Scientist: Which surface of the target does this antibody Fv cover?

Colleague: A largely helical face of the antibiotic biosynthesis monooxygenase from Trinickia symbiotica, with an acidic stretch beside a hydrophobic patch. All structures and effects on binding here are computed, not measured.

Scientist: The target sequence is MNNSLLNYTVLVEFRIKPEGLAKFESLAAEAAQVSVANEPGCQRYDILHDRNDPCRVLLYEIYADEEAFNAHLDASHTKSFLAAIKDLVESQKKGQRLVRIGANGKDV

The starting antibody is VH: EVKLEESGGGLVQPGGSMKLSCVASRFDSSYRNRNWVRQSPEKGLEWVAQIESKLDNYATHYAESVKGRFTISRDDSKSSVYLQMNNLRAEDTGIYYCTGSSFLNWGQGTLVTVSA VL: DIVMTQAAPSVPVTPGESVSISCRSSKSLEAWFLGDQVYWFLQRPGQSPQLLIYRADYRYSGVPDRFSGSGSGTAFTLRISRVEAEDVGVYYCMQKVELPYTFGAGTKLELK

Predicted structure:
């Protein structure tokens, strides 16, 4: 088995206040770009919303290992992002920690 | 898995100086915060110092009890963090551990004894 | 500084029993997204501390599922179901809400 499939995957779900959605999406896009560009341990950071409810947003994140994810949470750019979105979020679910047991895809 | 190894401890007189080292083996630790924590019978576990990663411009933080006497530094090319300890006091005696990000990994510790 | 209090300096246990270890903080450890910033460590005799639980209830990779964390605000609990002989040692809680990070005095788990 390819050991690169044993990385540390996180799925985060937010419910965003409707009046804050556009700002949230802009902030999340910047957080994703900064994380992937500046953290060697951040391998992927996708921003998704429910097809039928744009205010239900998911972040699909892949880190090299558990320490890499925790280093991401310690970073000042992550703390700034979380502070900036706090008043835009209506509710959140506890983040899911996942093992990626298979990965296939074409480049996008 | 990250393995951390401290070195440089020993016996030193009050007022003396000592430099501790900690090397991380196995992989690049340059984007991770590094900490020193010490342990003594009198005070238990006590956070001492932190140096942040390149992501946060290597910012440093110190416990009040060591401010001005201790300097934390790092050399990412050697996967190493250091603690320069000056003007040592008896209360600095203890086992010094280095830790990885968010205290997930700890080294085995190195003993510092400050005694006349 | 936030004071972390472990009121019980030791807890006697018979192997196979379940036990709980308590920790209280002088200030709320709640962080909005990150949850309660309490960490639990085990230090076995002659060893360095090792992480068991972080952010109140997340079990660190490789830690047996008989260890669990709970609590919120200022009161936290580490639970060990079906204690084994290898679980003997001193358990510490720590807060990571603000510098300086601070530890409890420890609770020693002892076999009866």
């Amino acid at each position: 088995m390819n050991n690169s499939l044993l990385n540390y995957t996180v799925l985060v779900e937010f419910r965003i206040k409707p009046e804050g959605l556009a700002k949230f999406e802009s902030l999340a896009a910047e957080a994703a770009q900064v994380s992937v560009a500046n953290e060697p341990g951040c391998q992927r950071y996708d921003i998704l919303h429910d097809r039928n409810d744009p205010c239900r947003v998911l972040l699909y994140e892949i880190y090299a290992d558990e320490e890499a994810f925790n280093a991401h949470l310690d970073a000042s750019h992550t703390k700034s992002f979380l502070a900036a979105i706090k008043d835009l979020v209506e509710s959140q679910k506890k983040g899911q920690r996942l093992v990626r047991i298979g990965a296939n895809g074409k480049d996008v | 898995e990250v393995k951390l190894e401290e070195s440089g401890g020993g016996l030193v007189q009050p007022g003396g100086s000592m430099k501790l080292s900690c090397v991380a083996s196995r992989f690049d630790s340059s984007y991770r915060n590094r900490n020193w924590v010490r342990q003594s019978p009198e005070k238990g576990l006590e956070w001492v110092a932190q140096i942040e990663s390149k992501l946060d411009n290597y910012a440093t933080h110190y416990a009040e009890s060591v401010k001005g006497r201790f300097t934390i530094s790092r050399d990412d090319s050697k996967s190493s963090v250091y603690l320069q300890m000056n003007n040592l006091r008896a209360e600095d005696t203890g086992i010094y551990y280095c830790t990885g990000s968010s205290f997930l990994n700890w080294g085995q510790g190195t003993l510092v004894t400050v005694s006349a | 500084d936030i004071v972390m209090t472990q009121a019980a300096p030791s807890v006697p246990v018979t192997p196979g029993e379940s036990v709980s270890i308590s920790c209280r903080s002088s200030k709320s450890l709640e962080a909005w997204f990150l949850g309660d910033q309490v960490y639990w460590f085990l230090q076995r005799p002659g060893q360095s501390p090792q992480l068991l639980i972080y952010r109140a209830d997340y079990r660190y990779s490789g830690v047996p599922d008989r260890f669990s964390g709970s609590g919120s605000g200022t009161a936290f609990t580490l639970r060990i179901s079906r204690v084994e002989a290898e679980d003997v040692g001193v358990y510490y809680c720590m807060q990571k809400v603000e510098l300086p990070y601070t530890f409890g005095a420890g609770t020693k788990l002892e076999l009866k």

H: and L: mark heavy- and light-chain residues, numbered sequentially along each chain; target residues have no prefix. Does the H:D56E, H:L104R mutant gain or lose affinity?

Colleague: It loses a great deal of predicted affinity. H:Asp56 originally hydrogen-bonds to Ser76, while H:Leu104 rests against Glu66, Glu67 and Asn70. The mutant cannot be placed reliably, leaving the cause unclear.

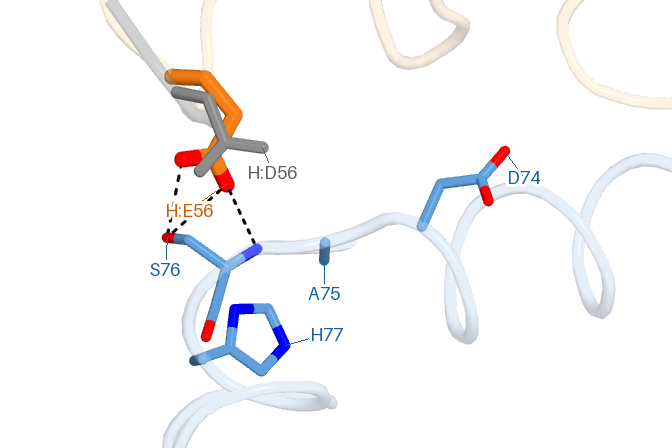
H:D56E near Asp74, Ala75, Ser76 and His77, with the old side chain gray, the new orange and target residues blue. These views use one predicted model apiece and draw its polar contacts as dashes; the text goes by what most predictions agree on, which may be fewer bonds.

Scientist: How's binding affected by H:S102T with L:Y60L?

Colleague: Positively, in the prediction, so this becomes the running best. H:Thr102 trades serine's hydrogen bond to Asp74 for one to Glu67 and touches Ala71 as well as Asn70. L:Leu60 keeps tyrosine's Glu66 contact. Threonine's extra methyl may fit the helix better, though neither mutation is isolated.

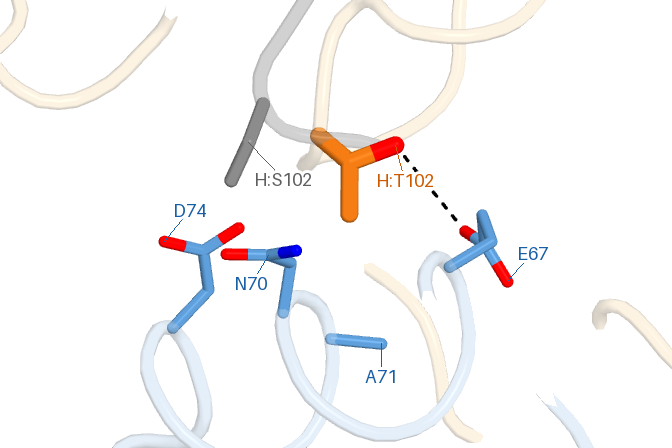
H:S102T with Glu67, Asn70, Ala71 and Asp74.

Scientist: Would L:W32Q with L:L60K bind better or worse than the running best?

Colleague: Worse, as modelled. L:Trp32 spans Leu82, Ile85, Lys86, Val89 and Gln92, whereas glutamine only grazes Lys86. L:Lys60 hardly reaches Glu66. Lost hydrophobic burial is a plausible cause.

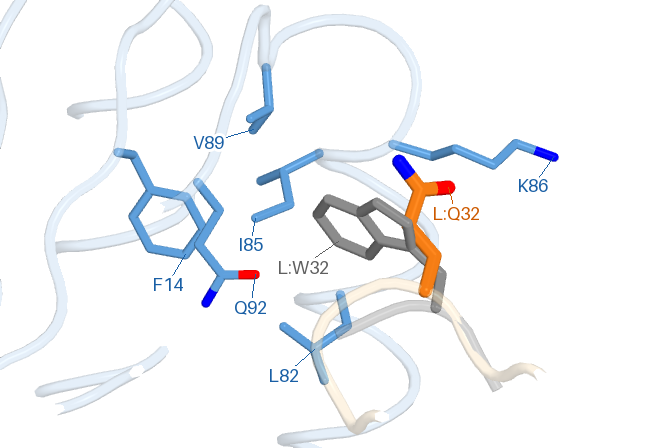
L:W32Q with Leu82, Ile85, Lys86 and Val89.

Scientist: Predict what H:L104K with L:Y54H does to complex formation.

Colleague: It is predicted to be strongly disfavoured. Histidine loses L:Tyr54's hydrogen bonds to Glu66, Asn70 and Arg97, and H:Lys104 skims Glu66 where leucine meets Glu67. The antibody also shifts, complicating any explanation.

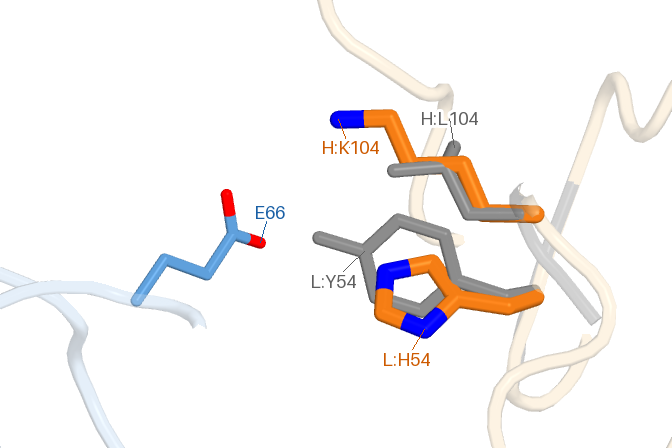
L:Y54H and H:L104K near Glu66, with the old binder overlaid on the new pose.

Scientist: Is binding lost with H:Y31W, L:W32N and L:F33Y?

Colleague: Yes, predicted binding declines sharply. Beforehand, H:Tyr31 meets Glu39, Pro40 and Ala71, while L:Trp32 and L:Phe33 cover the hydrophobic patch around Leu82. Added polarity may suit that patch poorly, but no dependable structure emerges.

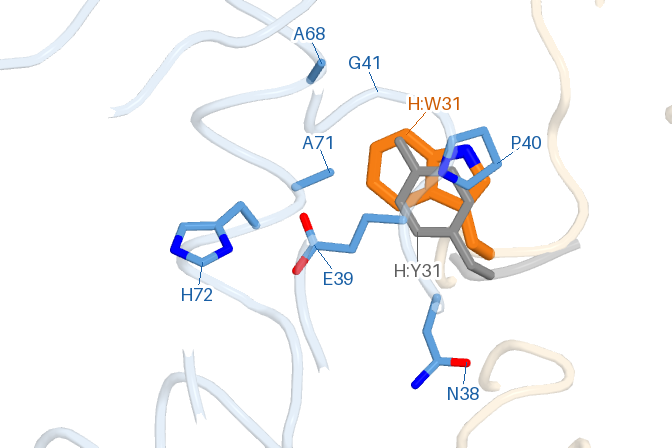
H:Y31W with Glu39, Pro40 and Ala71.

Scientist: True or false: H:R34M, H:L55R and L:A31E together weaken binding.

Colleague: False, computed binding strengthens, and all three carry forward. H:Arg55 touches Asn38 just as leucine does, and the other positions make no stable target contact before or after. The contacts don't explain the gain.

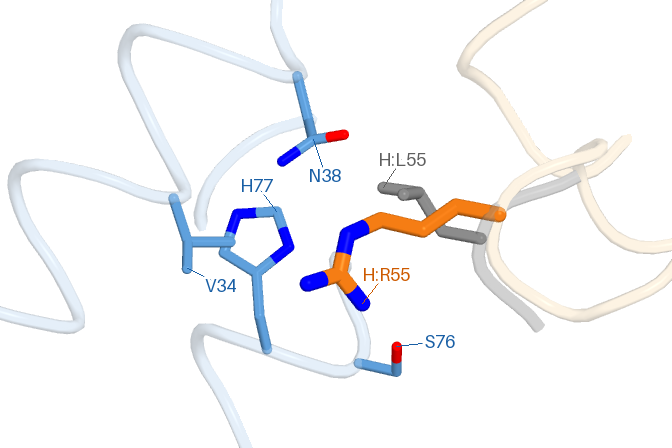
H:L55R with Val34, Asn38, Ser76 and His77.

Scientist: Tell me whether H:L104S with L:V38A gains or loses affinity.

Colleague: Neither; predicted affinity is about the same, so the running best stays. Serine gives up most of H:Leu104's Glu67 contact, suggesting it is dispensable. Neither L:Val38 nor its replacement engages the target.

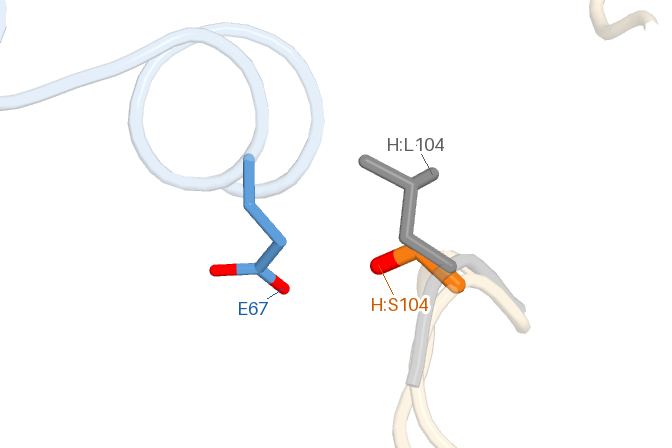
H:L104S beside Glu67.

Scientist: How's binding affected by H:Y31L, H:T102M and L:F33L?

Colleague: Very negatively, by prediction. H:Leu31 keeps Pro40 but loses Glu39, and L:Leu33 exchanges Val12 for Gln92. H:Met102 lacks threonine's hydroxyl and its Glu67 hydrogen bond. Bonds to Ser76 and Asp74 disappear elsewhere, so several losses may add up.

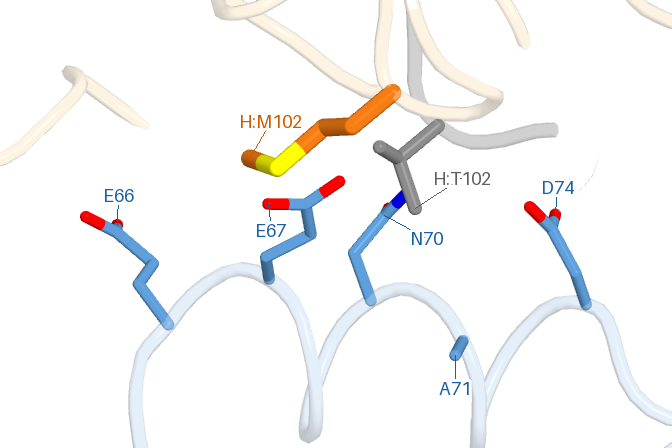
H:T102M with Glu66, Glu67, Asn70 and Ala71.

Scientist: Would the H:E52G, L:E30Y, L:V38A mutant bind better or worse?

Colleague: Neither; it is modelled as about equal and isn't kept. None of these positions contacts the target consistently, before or after, which may explain their tolerance.

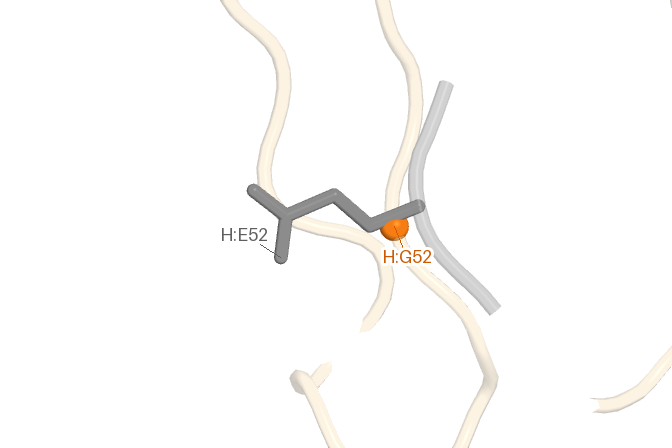
H:E52G, with no target residue close enough to draw.

Scientist: Predict the effect of H:L104W, L:Y58R and L:R59S on complex formation.

Colleague: It is expected to be essentially unaffected, so the running best stands. H:Trp104 adds Glu66 and Asn70 contacts. However, L:Arg58 replaces tyrosine's packing against Lys94 and Arg97 with a positive charge near Arg97, and L:Ser59 loses a faint Glu66 contact. Gains and losses may cancel.

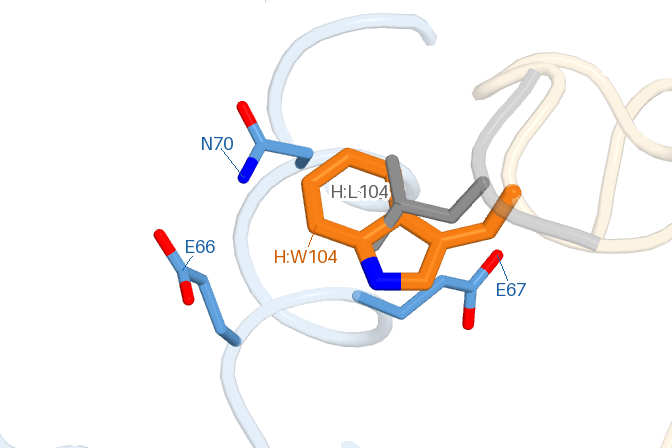
H:L104W with Glu66, Glu67 and Asn70.

Scientist: Is binding lost with L:F33Y, L:Y54G and L:Y58H?

Colleague: Yes, computed binding declines. L:Tyr33 retains phenylalanine's contacts, but glycine removes L:Tyr54's packing and its hydrogen bonds to Glu66 and Arg97. L:His58 picks up both bonds while losing Lys94, perhaps an incomplete substitute.

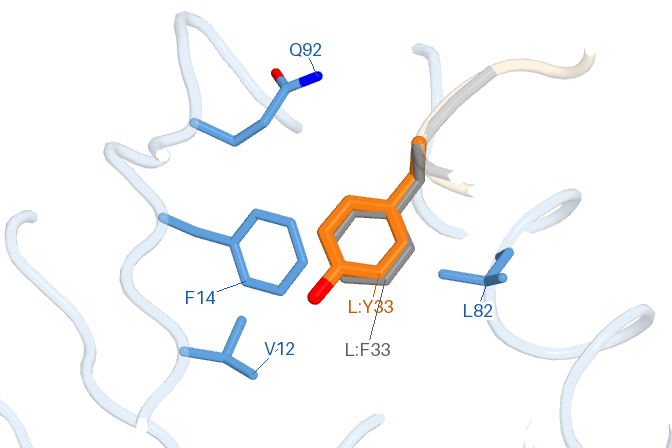
L:F33Y with Val12, Phe14, Leu82 and Gln92.

Scientist: True or false: H:E52G with L:V38A makes a weaker binder.

Colleague: False; predicted binding barely shifts, and neither is retained. Both shorten side chains that have no lasting hold on the target, so there is apparently little to lose.

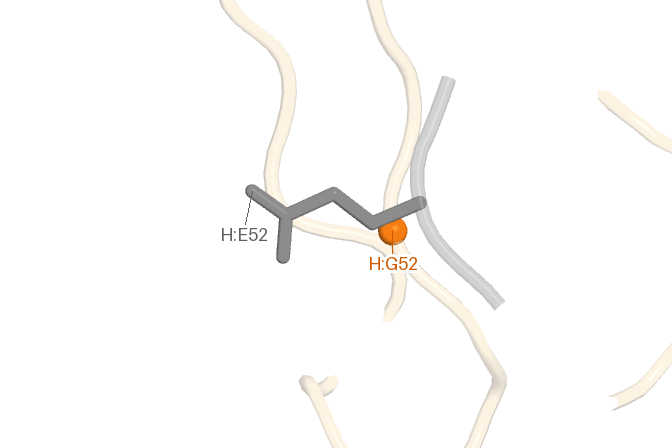
H:E52G, without any target residue in drawing range.

Scientist: Does the H:D56T, H:T102S, L:D57W mutant gain or lose affinity?

Colleague: It is predicted to lose heavily. H:Thr56 drops the Ser76 hydrogen bond, and L:Trp57 cannot form aspartate's salt bridge to Lys94. H:Ser102 still bonds to Glu67 but packs less extensively. Any of these could contribute.

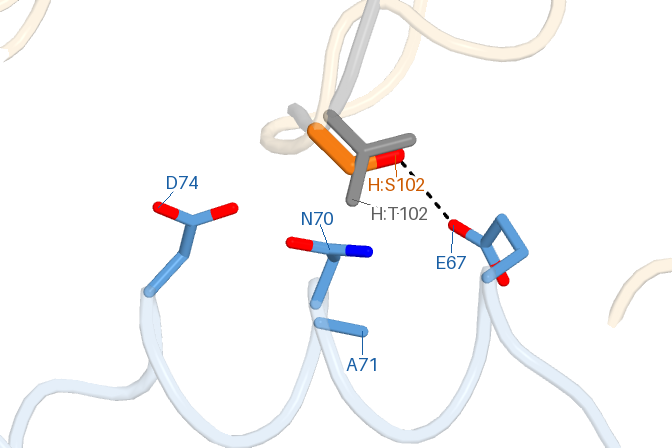
H:T102S with Glu67, Asn70, Ala71 and Asp74.

Scientist: How's binding affected by H:R55K, H:S101K and L:L34V?

Colleague: Negatively, as modelled. H:Lys55 adds hydrogen bonds to Ser76 and His77, but H:Lys101 loses serine's bond to Asp74 without forming a salt bridge. The shorter L:Val34 scarcely reaches Leu73 and Leu82, possibly loosening the hydrophobic packing.

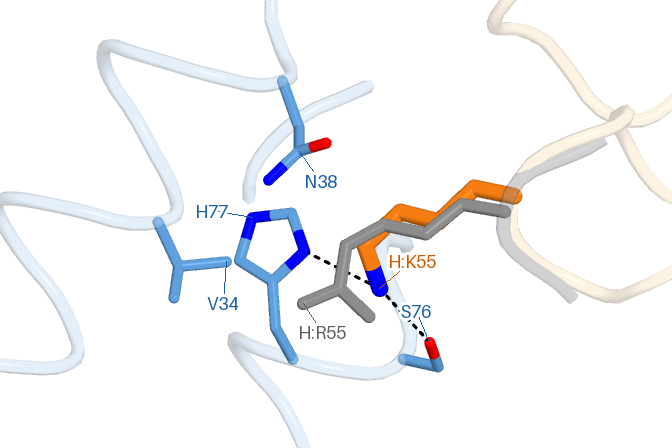
H:R55K with Asn38, Ser76 and His77.

Scientist: Would H:L104D, L:W32F and L:F33L together bind better or worse than the running best?

Colleague: Far worse, by prediction. H:Asp104 puts negative charge beside Glu67, L:Phe32 loses Gln92, and L:Leu33 again loses Val12. Repulsion and reduced coverage of the patch are both plausible causes.

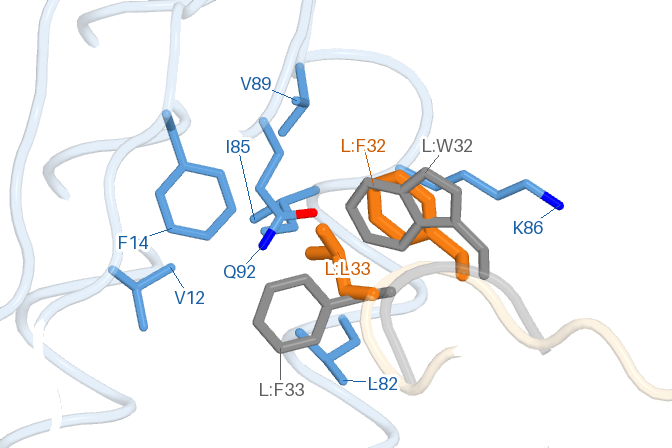
L:W32F and L:F33L with Val12, Phe14, Leu82 and Gln92.

Scientist: Predict how H:F27Y, H:D56N and L:S61L affect complex formation.

Colleague: It is predicted to be disfavoured. H:Tyr27 replaces packing against Glu67 with a hydrogen bond, and H:Asn56 still bonds to Ser76. L:Leu61 keeps the backbone bond to Glu66 but loses serine's side-chain bond, which may be the cost.

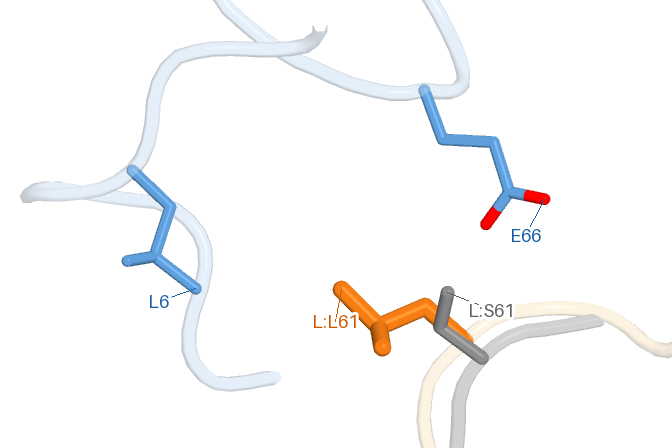
L:S61L with Leu6 and Glu66.

Scientist: Is binding lost with H:S53V, H:S101N and H:L104S?

Colleague: No, predicted binding improves, and all three are kept. H:Val53, like serine, makes no stable target contact, H:Asn101 loses the Asp74 hydrogen bond, and H:Ser104 only brushes Glu67. These contacts don't account for the improvement.

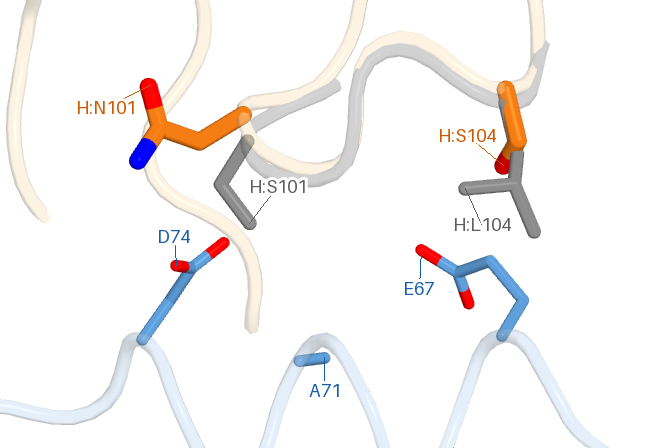
H:S101N and H:L104S with Glu67, Ala71 and Asp74.

Scientist: Which design is best overall?

Colleague: That last mutant, predicted to bind far better than the start. It carries H:R34M, H:S53V, H:L55R, H:S101N, H:S102T, H:L104S, L:A31E and L:Y60L.

Its sequence is VH: EVKLEESGGGLVQPGGSMKLSCVASRFDSSYRNMNWVRQSPEKGLEWVAQIEVKRDNYATHYAESVKGRFTISRDDSKSSVYLQMNNLRAEDTGIYYCTGNTFSNWGQGTLVTVSA VL: DIVMTQAAPSVPVTPGESVSISCRSSKSLEEWFLGDQVYWFLQRPGQSPQLLIYRADYRLSGVPDRFSGSGSGTAFTLRISRVEAEDVGVYYCMQKVELPYTFGAGTKLELK

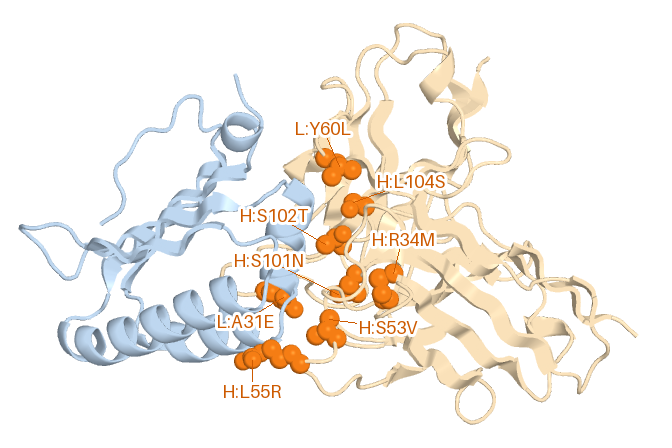
The final complex, with the target pale blue, the binder pale orange and side chains differing from the start as orange spheres.

Scientist: So what does this target want from a binder?

Colleague: The mutations come in groups, so individual preferences are inferences. The predictions favour large hydrophobic side chains, L:Trp32, L:Phe33 and L:Leu34, over the patch around Val12, Phe14, Leu73 and Leu82.

Along the acidic helix they favour well-placed hydrogen bonds: H:Thr102 to Glu67, and L:Tyr54 and L:Ser61 to Glu66. The best design also retains salt bridges from H:Arg32 to Glu67, L:Lys96 to Asp74 and L:Asp57 to Lys94, with H:Tyr31 against Pro40 and H:Asp56 bonded to Ser76.

They tolerate neutral side chains of very different sizes in place of H:Leu104, but arginine, lysine and aspartate there all occur in much poorer mutants, so an acidic surface doesn't automatically reward positive charge. The predictions favour avoiding charge at that position, smaller side chains over the hydrophobic patch, and the loss of L:Tyr54.